The starting design was a 63-residue helical minibinder that rested its second and third helices against a largely hydrophobic, helical surface of a PadR family transcriptional regulator from Methanonatronarchaeia.

Target sequence: MNKKDLFNNLTRFFTLNLLEKEPMHGYKVMDRLEEILGKKPSPGQIYPLLRDMEEKGLIEISCVEGERKKKVYSLTDKGHKTNIELIKQFNDAVSRILEVQVDECSHCETMVFEGGLKEEVDDESLSFCCEYCYSHFLEEEV

Starting binder sequence: NDYFEELKEEALKLLEEGNLREAGKVLLQMDKIVKKNEDRKDFFEYFDTAKKVFLAKIRKLFQ

Predicted complex (target, then binder):
């Protein structure tokens, strides 16, 4: 996945998150996304994403205000459910990445960040800071 | 709960200091609480904190 695809995927995800809080005009979505991503999506980037999300039934357009037509985007019920599911997946992914980097040694209380061992013992995946701790753990289980 | 809010504030402070490694340790403690209690408020607060840590690591890719 290249940087453009990553940016578009994150933009779509964070747009769902933003619209969970309140309906928004396209220009407000762009401003809020800049606060999140550190870079403002252009109209040529954001409006195709919004159209795709509408076509998939995730958002809907409502409210035309005054003489200037202003599209207000809001989540549908499907959009709310999708947003919650994606947040759950995000939270789980972050936690899994952190668990690989930060585990507790099953023999001692030392946190294992990198360079440790993961071994299966009795159908459980246990972490060890080194082979010495793993060997001693196995000896104590006897 | 008050302990979860203290963890959140600690993670955000560590993030502001650029200490992503220690912020990640605090996030793991928060995740255990969220999964144990299944609290909707804590679920979203975890997300907001984890999002900031994630973006701190990748925001450079978009600038």
């Amino acid at each position: 996945m290249n940087k453009k695809d990553l940016f578009n995927n994150l933009t779509r995800f964070f747009t769902l998150n933003l619209l969970e809080k309140e309906p928004m005009h396209g220009y407000k979505v762009m401003d809020r996304l800049e606060e999140i991503l550190g870079k403002k999506p252009s109209p040529g980037q954001i409006y195709p994403l919004l159209r795709d999300m509408e076509e998939k039934g995730l958002i809907e357009i409502s409210c035309v205000e005054g003489e200037r037509k202003k599209k207000v985007y809001s989540l549908t019920d499907k959009g709310h459910k999708t947003n919650i599911e994606l947040i759950k997946q995000f939270n789980d992914a972050v936690s899994r990445i952190l668990e690989v980097q930060v585990d507790e040694c099953s023999h001692c209380e030392t946190m294992v960040f990198e360079g440790g061992l993961k071994e299966e013992v009795d159908d459980e995946s246990l972490s060890f800071c080194c082979e010495y701790c793993y060997s001693h753990f196995l000896e104590e289980e006897v | 709960n008050d302990y979860f809010e203290e963890l959140k504030e600690e993670a955000l402070k560590l993030l502001e200091e650029g200490n992503l490694r220690e912020a990640g340790k605090v996030l793991l403690q928060m995740d255990k609480i969220v999964k144990k209690n299944e609290d909707r408020k804590d679920f979203f607060e975890y997300f907001d904190t984890a999002k900031k840590v994630f973006l701190a690591k990748i925001r450079k890719l978009f600038q």

Binder helix 3 laid a row of aromatic side chains against target residues including L10, F14, I87 and F90. Helix 2 covered target L98 and V102 and reached S95 and D92 with polar groups. All structures and binding outcomes described here were computed, and none was measured. Each mutant was built from, and compared with, the best design up to that point, called the working design.

The first substitution, F43L, replaced a helix 3 phenylalanine that lay against target I87 and K88. The mutant underperformed badly in silico. It could not be placed reliably on the target, perhaps because the shorter, branched leucine fitted the site poorly.

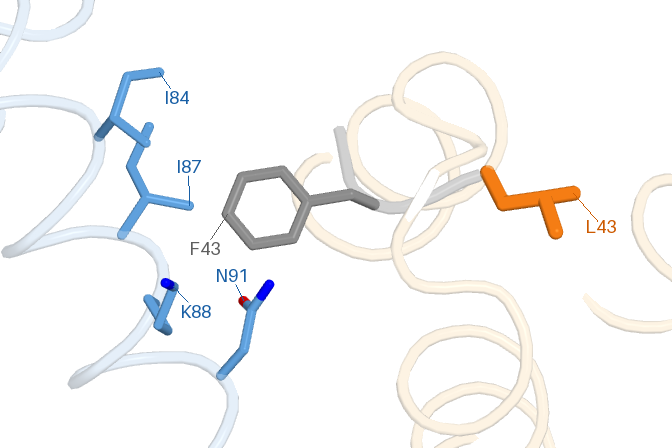
F43L overlaid on the earlier pose near target I84, I87, K88 and N91, with the old side chain gray, the new one orange and target residues blue. The close-ups each come from a single predicted structure, whose polar contacts are dashed; a bond that most other predictions lack is treated as absent in the text.

G24A added a methyl group in helix 2, where the glycine had only grazed target L98. This mutant was expected to be a much weaker binder. Its pose was uncertain, and the helix may have approached the target too closely to admit a side chain.

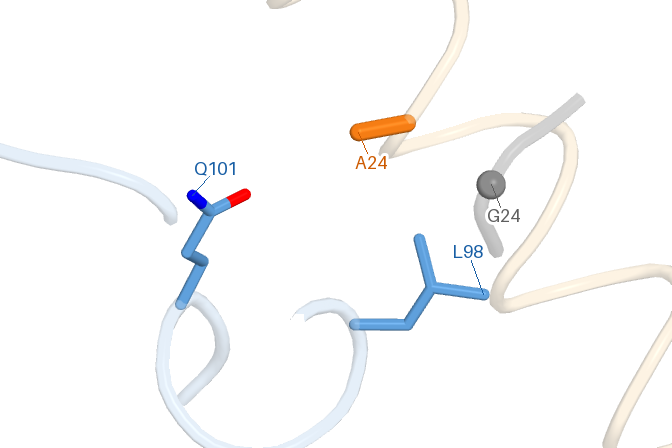
G24A beside target L98 and Q101.

K25R and F47G were made together. Binder K25 had touched target F113, while F47 had nestled among target F13, N17, I87, F90 and N91. The pair underperformed severely in silico and gave no dependable pose. Removing so enclosed a ring was the likelier cause, although the substitutions were not separated.

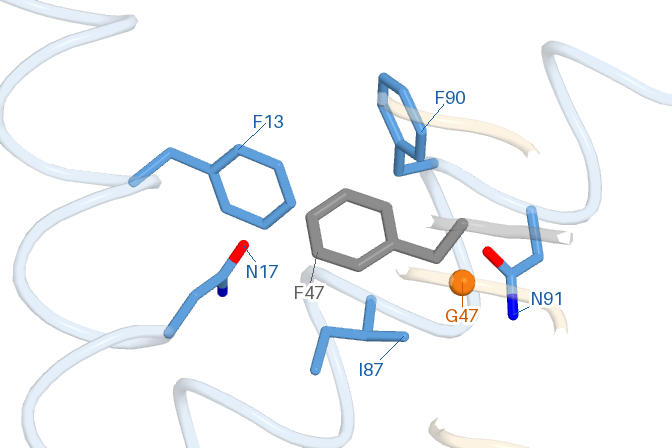
F47G among target F13, N17, I87, F90 and N91.

Another mutant combined E10L, at a helix 1 position without lasting target contact, with D31L. Binder D31 had hydrogen-bonded to target S95 while lying near the like charge of E99. Much weaker binding was expected, and no convincing complex emerged. Leucine removed the repulsion but could not keep the hydrogen bond, which may have mattered more; E10L could also have contributed.

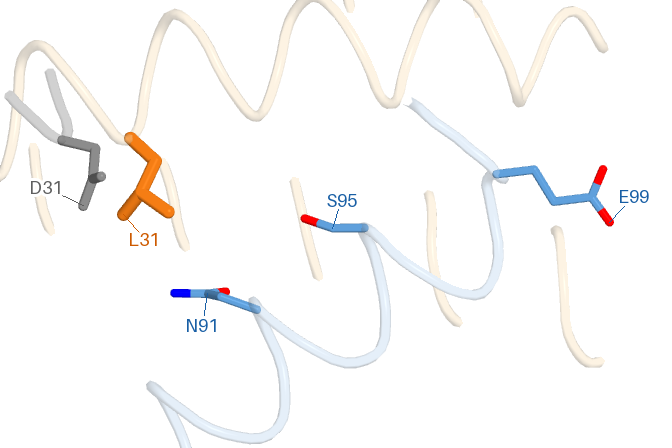
D31L near target N91, S95 and E99.

L55P altered a helix 3 leucine that had leaned on target F14 and I36. In silico it underperformed by a wide margin, with no settled pose. Proline lacks the amide hydrogen that a helix needs, so it probably distorted the backbone as well as removing hydrophobic surface.

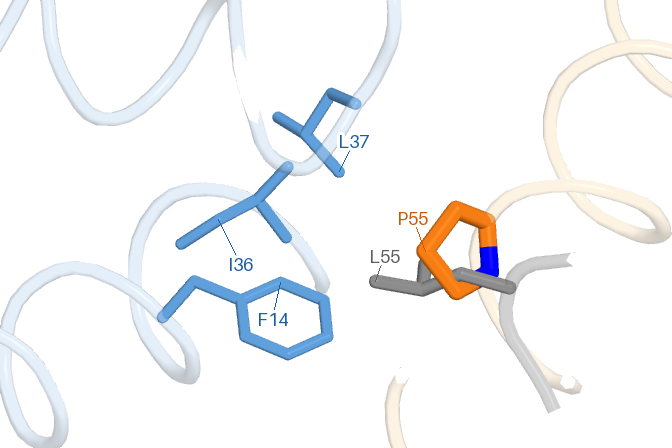
L55P near target F14, I36 and L37.

Further along that helix, R59Y replaced an arginine that hydrogen-bonded to the backbone of target I36 and touched G38. The mutant was expected to be a weaker binder. Its placement was unreliable, possibly because a rigid ring could not reach the backbone as arginine had.

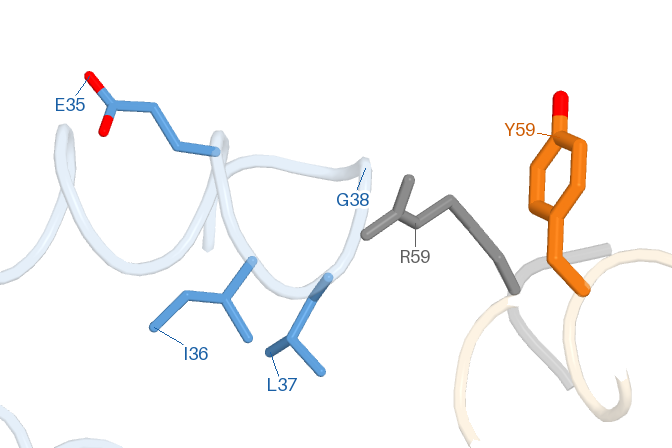
R59Y overlaid on the earlier pose beside target E35, I36, L37 and G38.

K25R then appeared with K51W, changing the lysines that had touched target F113 and F14, respectively. This combination greatly underperformed in silico and lacked a credible pose. Tryptophan may have crowded the site, but K25R, never tested alone, could not be cleared.

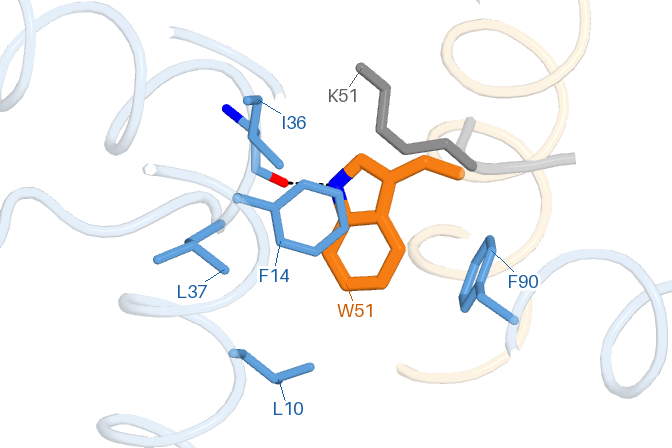
K51W near target L10, F14, I36, L37 and F90.

K35E reversed the charge of a helix 2 residue that had formed a salt bridge with target D92. The result was expected to bind more weakly. The glutamate made no persistent target contact, consistent with an acid being unable to pair with another acid.

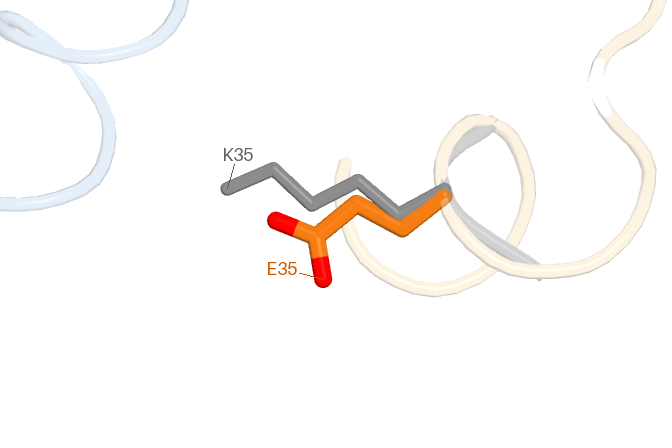
K35E with the old binder overlaid on the new pose and no target residue close enough to draw.

Q29K placed a positive charge in helix 2, where the glutamine had no regular contact with the target. It outperformed the starting design in silico and became the working design. The lysine made no lasting contact either, although distant binder F62 now touched target L37. The contacts did not explain the gain, but attraction to the acidic target was one possibility.

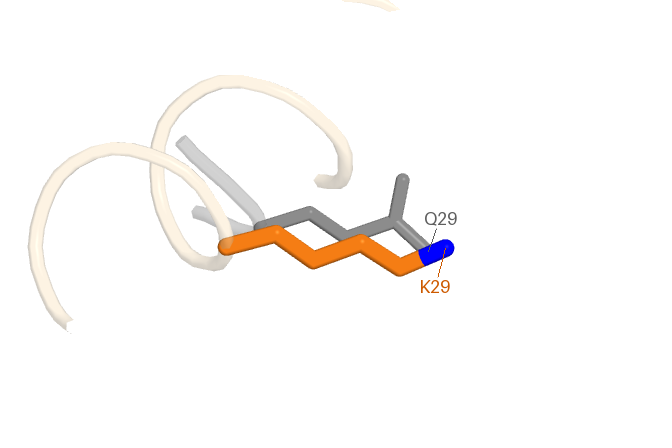
Q29K, with no target residue close enough to draw.

V53W enlarged a helix 3 valine that had not consistently reached the target. The mutant was expected to be a stronger binder and was carried forward. The tryptophan lay against target V94 and L98, and covering this hydrophobic patch was the likely benefit. Elsewhere, binder R21 moved from target F113 to E104, D31 drew away from the like charge of target D92, and F62 left target L37.

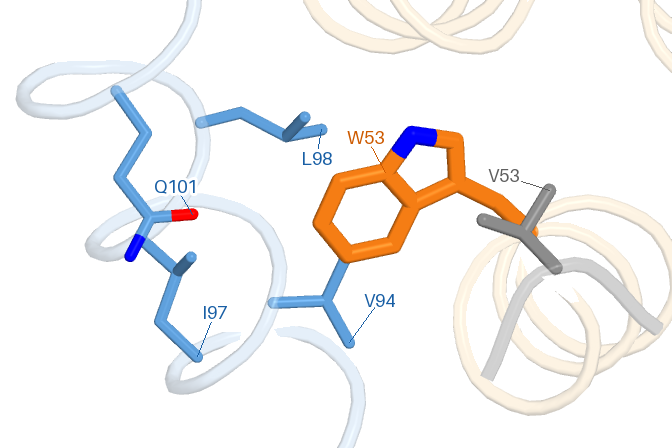
V53W near target V94, I97, L98 and Q101.

F54I and I58W changed neighboring turns of helix 3. Binder F54 had rested on target L10 and F90, whereas I58 had only brushed L10. Together they underperformed the working design in silico. The isoleucine touched target F90 and V94, and the tryptophan took over L10, but binder L55 lost target F14 and F62 lost target L6. Redistributing the bulk may have unsettled the helix's fit.

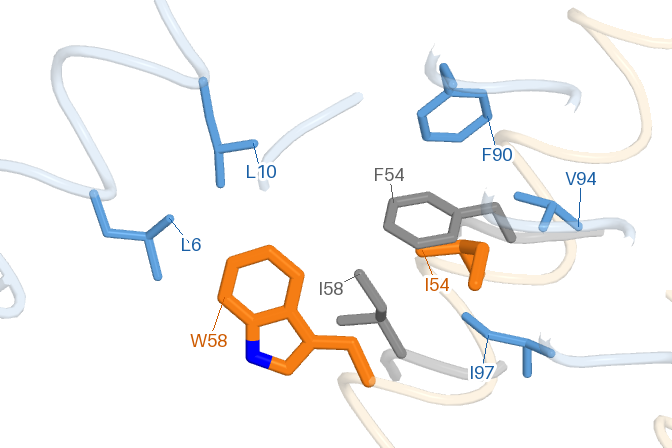
F54I and I58W near target L6, L10, F90, V94 and I97.

F43N and F54T put small polar residues in place of the rings that had met target I87 and K88, and L10 and F90, respectively. This mutant was expected to be a far weaker binder. No trustworthy pose was found, plausibly because both sites had lost hydrophobic cover.

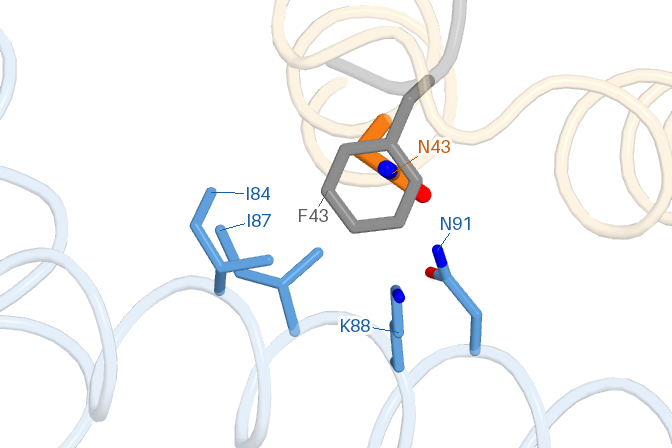
F43N near target I84, I87, K88 and N91.

G24F was paired with K35N. The glycine had been just within reach of target L98 and V102, and the lysine had paired with target D92. The mutant underperformed heavily in silico and could not be positioned with confidence. Either crowding at position 24 or loss of the salt bridge would fit the earlier single substitutions.

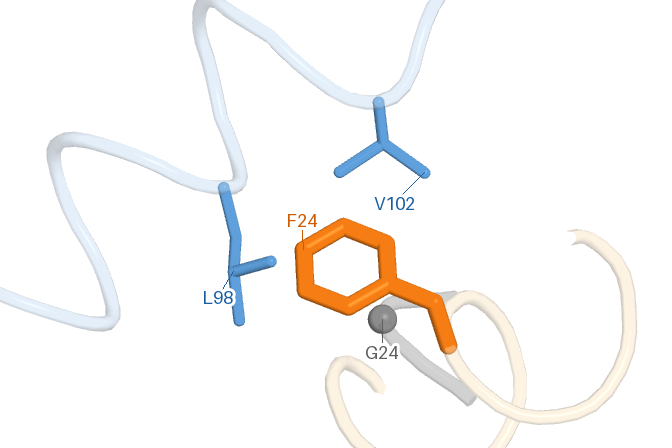
G24F overlaid on the earlier pose beside target L98 and V102.

F43M again changed the ring against target I87 and K88, this time with T49V, at a helix 3 position with no sustained target contact. The pair outperformed the working design in silico, and both substitutions were kept. Methionine touched target I84 as well as I87 and K88, and its backbone hydrogen-bonded to N91; the valine stayed off the interface. Binder L28 and K29 gained target M111, and R21 returned from target E104 to F113. A long, flexible side chain may have fitted where leucine had not, although credit could not be divided between the substitutions.

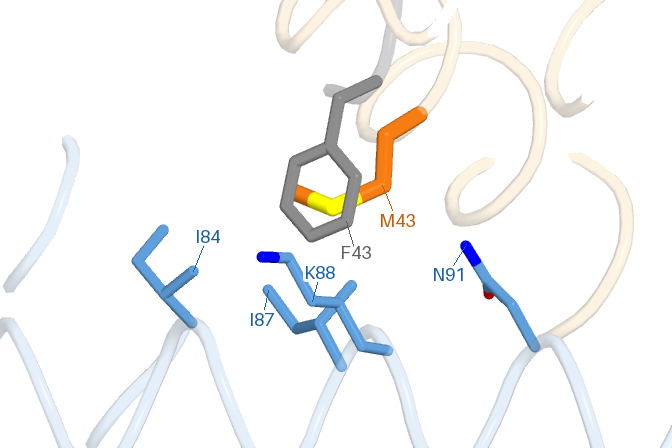
F43M near target I84, I87, K88 and N91.

F54H exchanged the ring on target L10 and F90 for a smaller, polar one. A much weaker binder was expected. Histidine kept F90 but lost L10, while binder L28 and K29 left target M111 and K32 lost a salt bridge with target E104. Like the other replacements at position 54, this suggested a need for a large nonpolar ring.

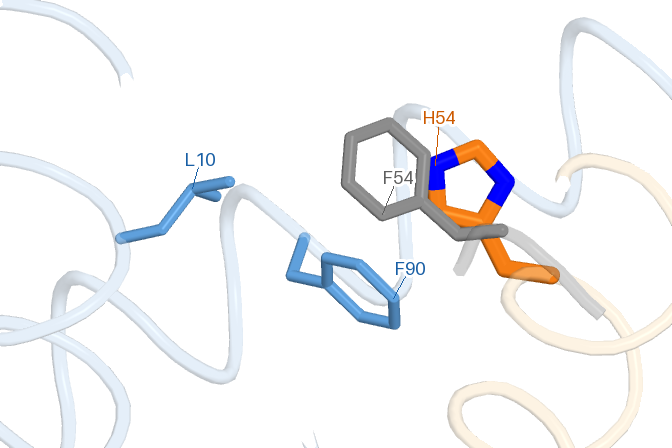
F54H beside target L10 and F90.

K57Y replaced a helix 3 lysine that had scarcely met target Q101. The mutant performed about as well as the working design in silico and was not retained. The tyrosine and binder W53 both reached target I97, and F54 gained target V94. However, binder K29 lost target M111 and K32 lost its salt bridge, so the changes may have canceled.

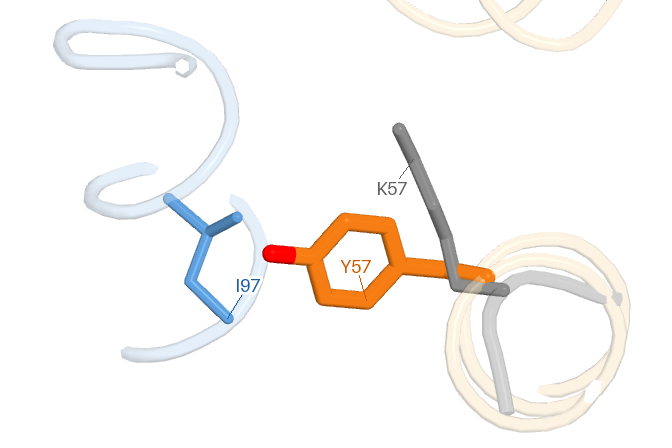
K57Y beside target I97, with the old binder overlaid on the new pose.

D2S removed a charge at the start of helix 1, where the aspartate had no stable target contact. Expected binding was essentially unchanged, and the working design stood. The serine also stayed off the interface. The same K29 and K32 contacts disappeared, suggesting that they contributed little.

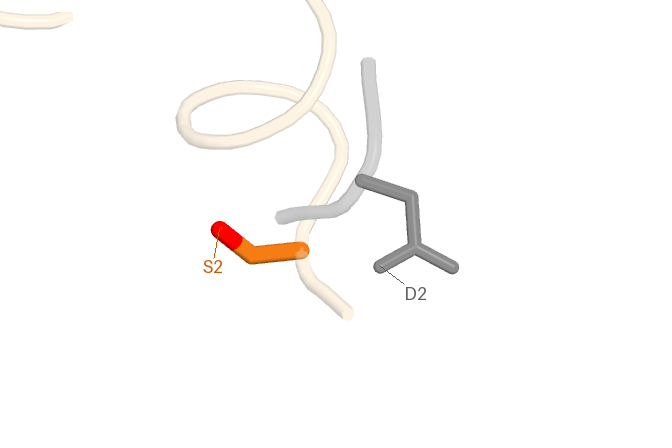
D2S, with no target residue close enough to draw.

The best design overall therefore carried Q29K, F43M, T49V and V53W. It had a confidently predicted interface and was expected to be a much stronger binder than the starting design.

Final binder sequence: NDYFEELKEEALKLLEEGNLREAGKVLLKMDKIVKKNEDRKDMFEYFDVAKKWFLAKIRKLFQ

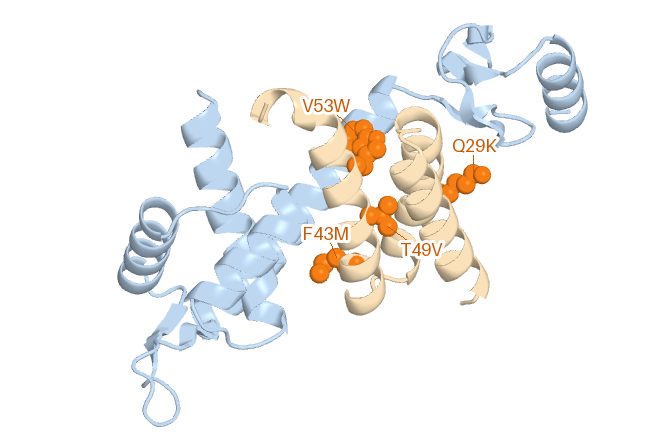
The final complex, with the target pale blue, the binder pale orange and side chains that differ from the start shown as orange spheres.

For this target, the predictions favored a continuous hydrophobic face on binder helix 3: M43 against target I84, I87 and K88, F47 among target F13, I87 and F90, W53 over target V94 and L98, F54 on target L10 and F90, and L55 on target F14 and I36. The evidence for positions 43 and 47 rested partly or wholly on paired substitutions. On helix 2, they favored glycine at 24 and lysine at 29 and 35, the latter facing target D92, while the best design kept D31 bonded to target S95. Arginine was preferred to tyrosine at 59, although its contact was not evident in the final complex. The changes to avoid, by these predictions, were added bulk at 24, leucine at 43, proline within helix 3, an acid opposite target D92, and smaller or polar replacements for the central aromatic rings.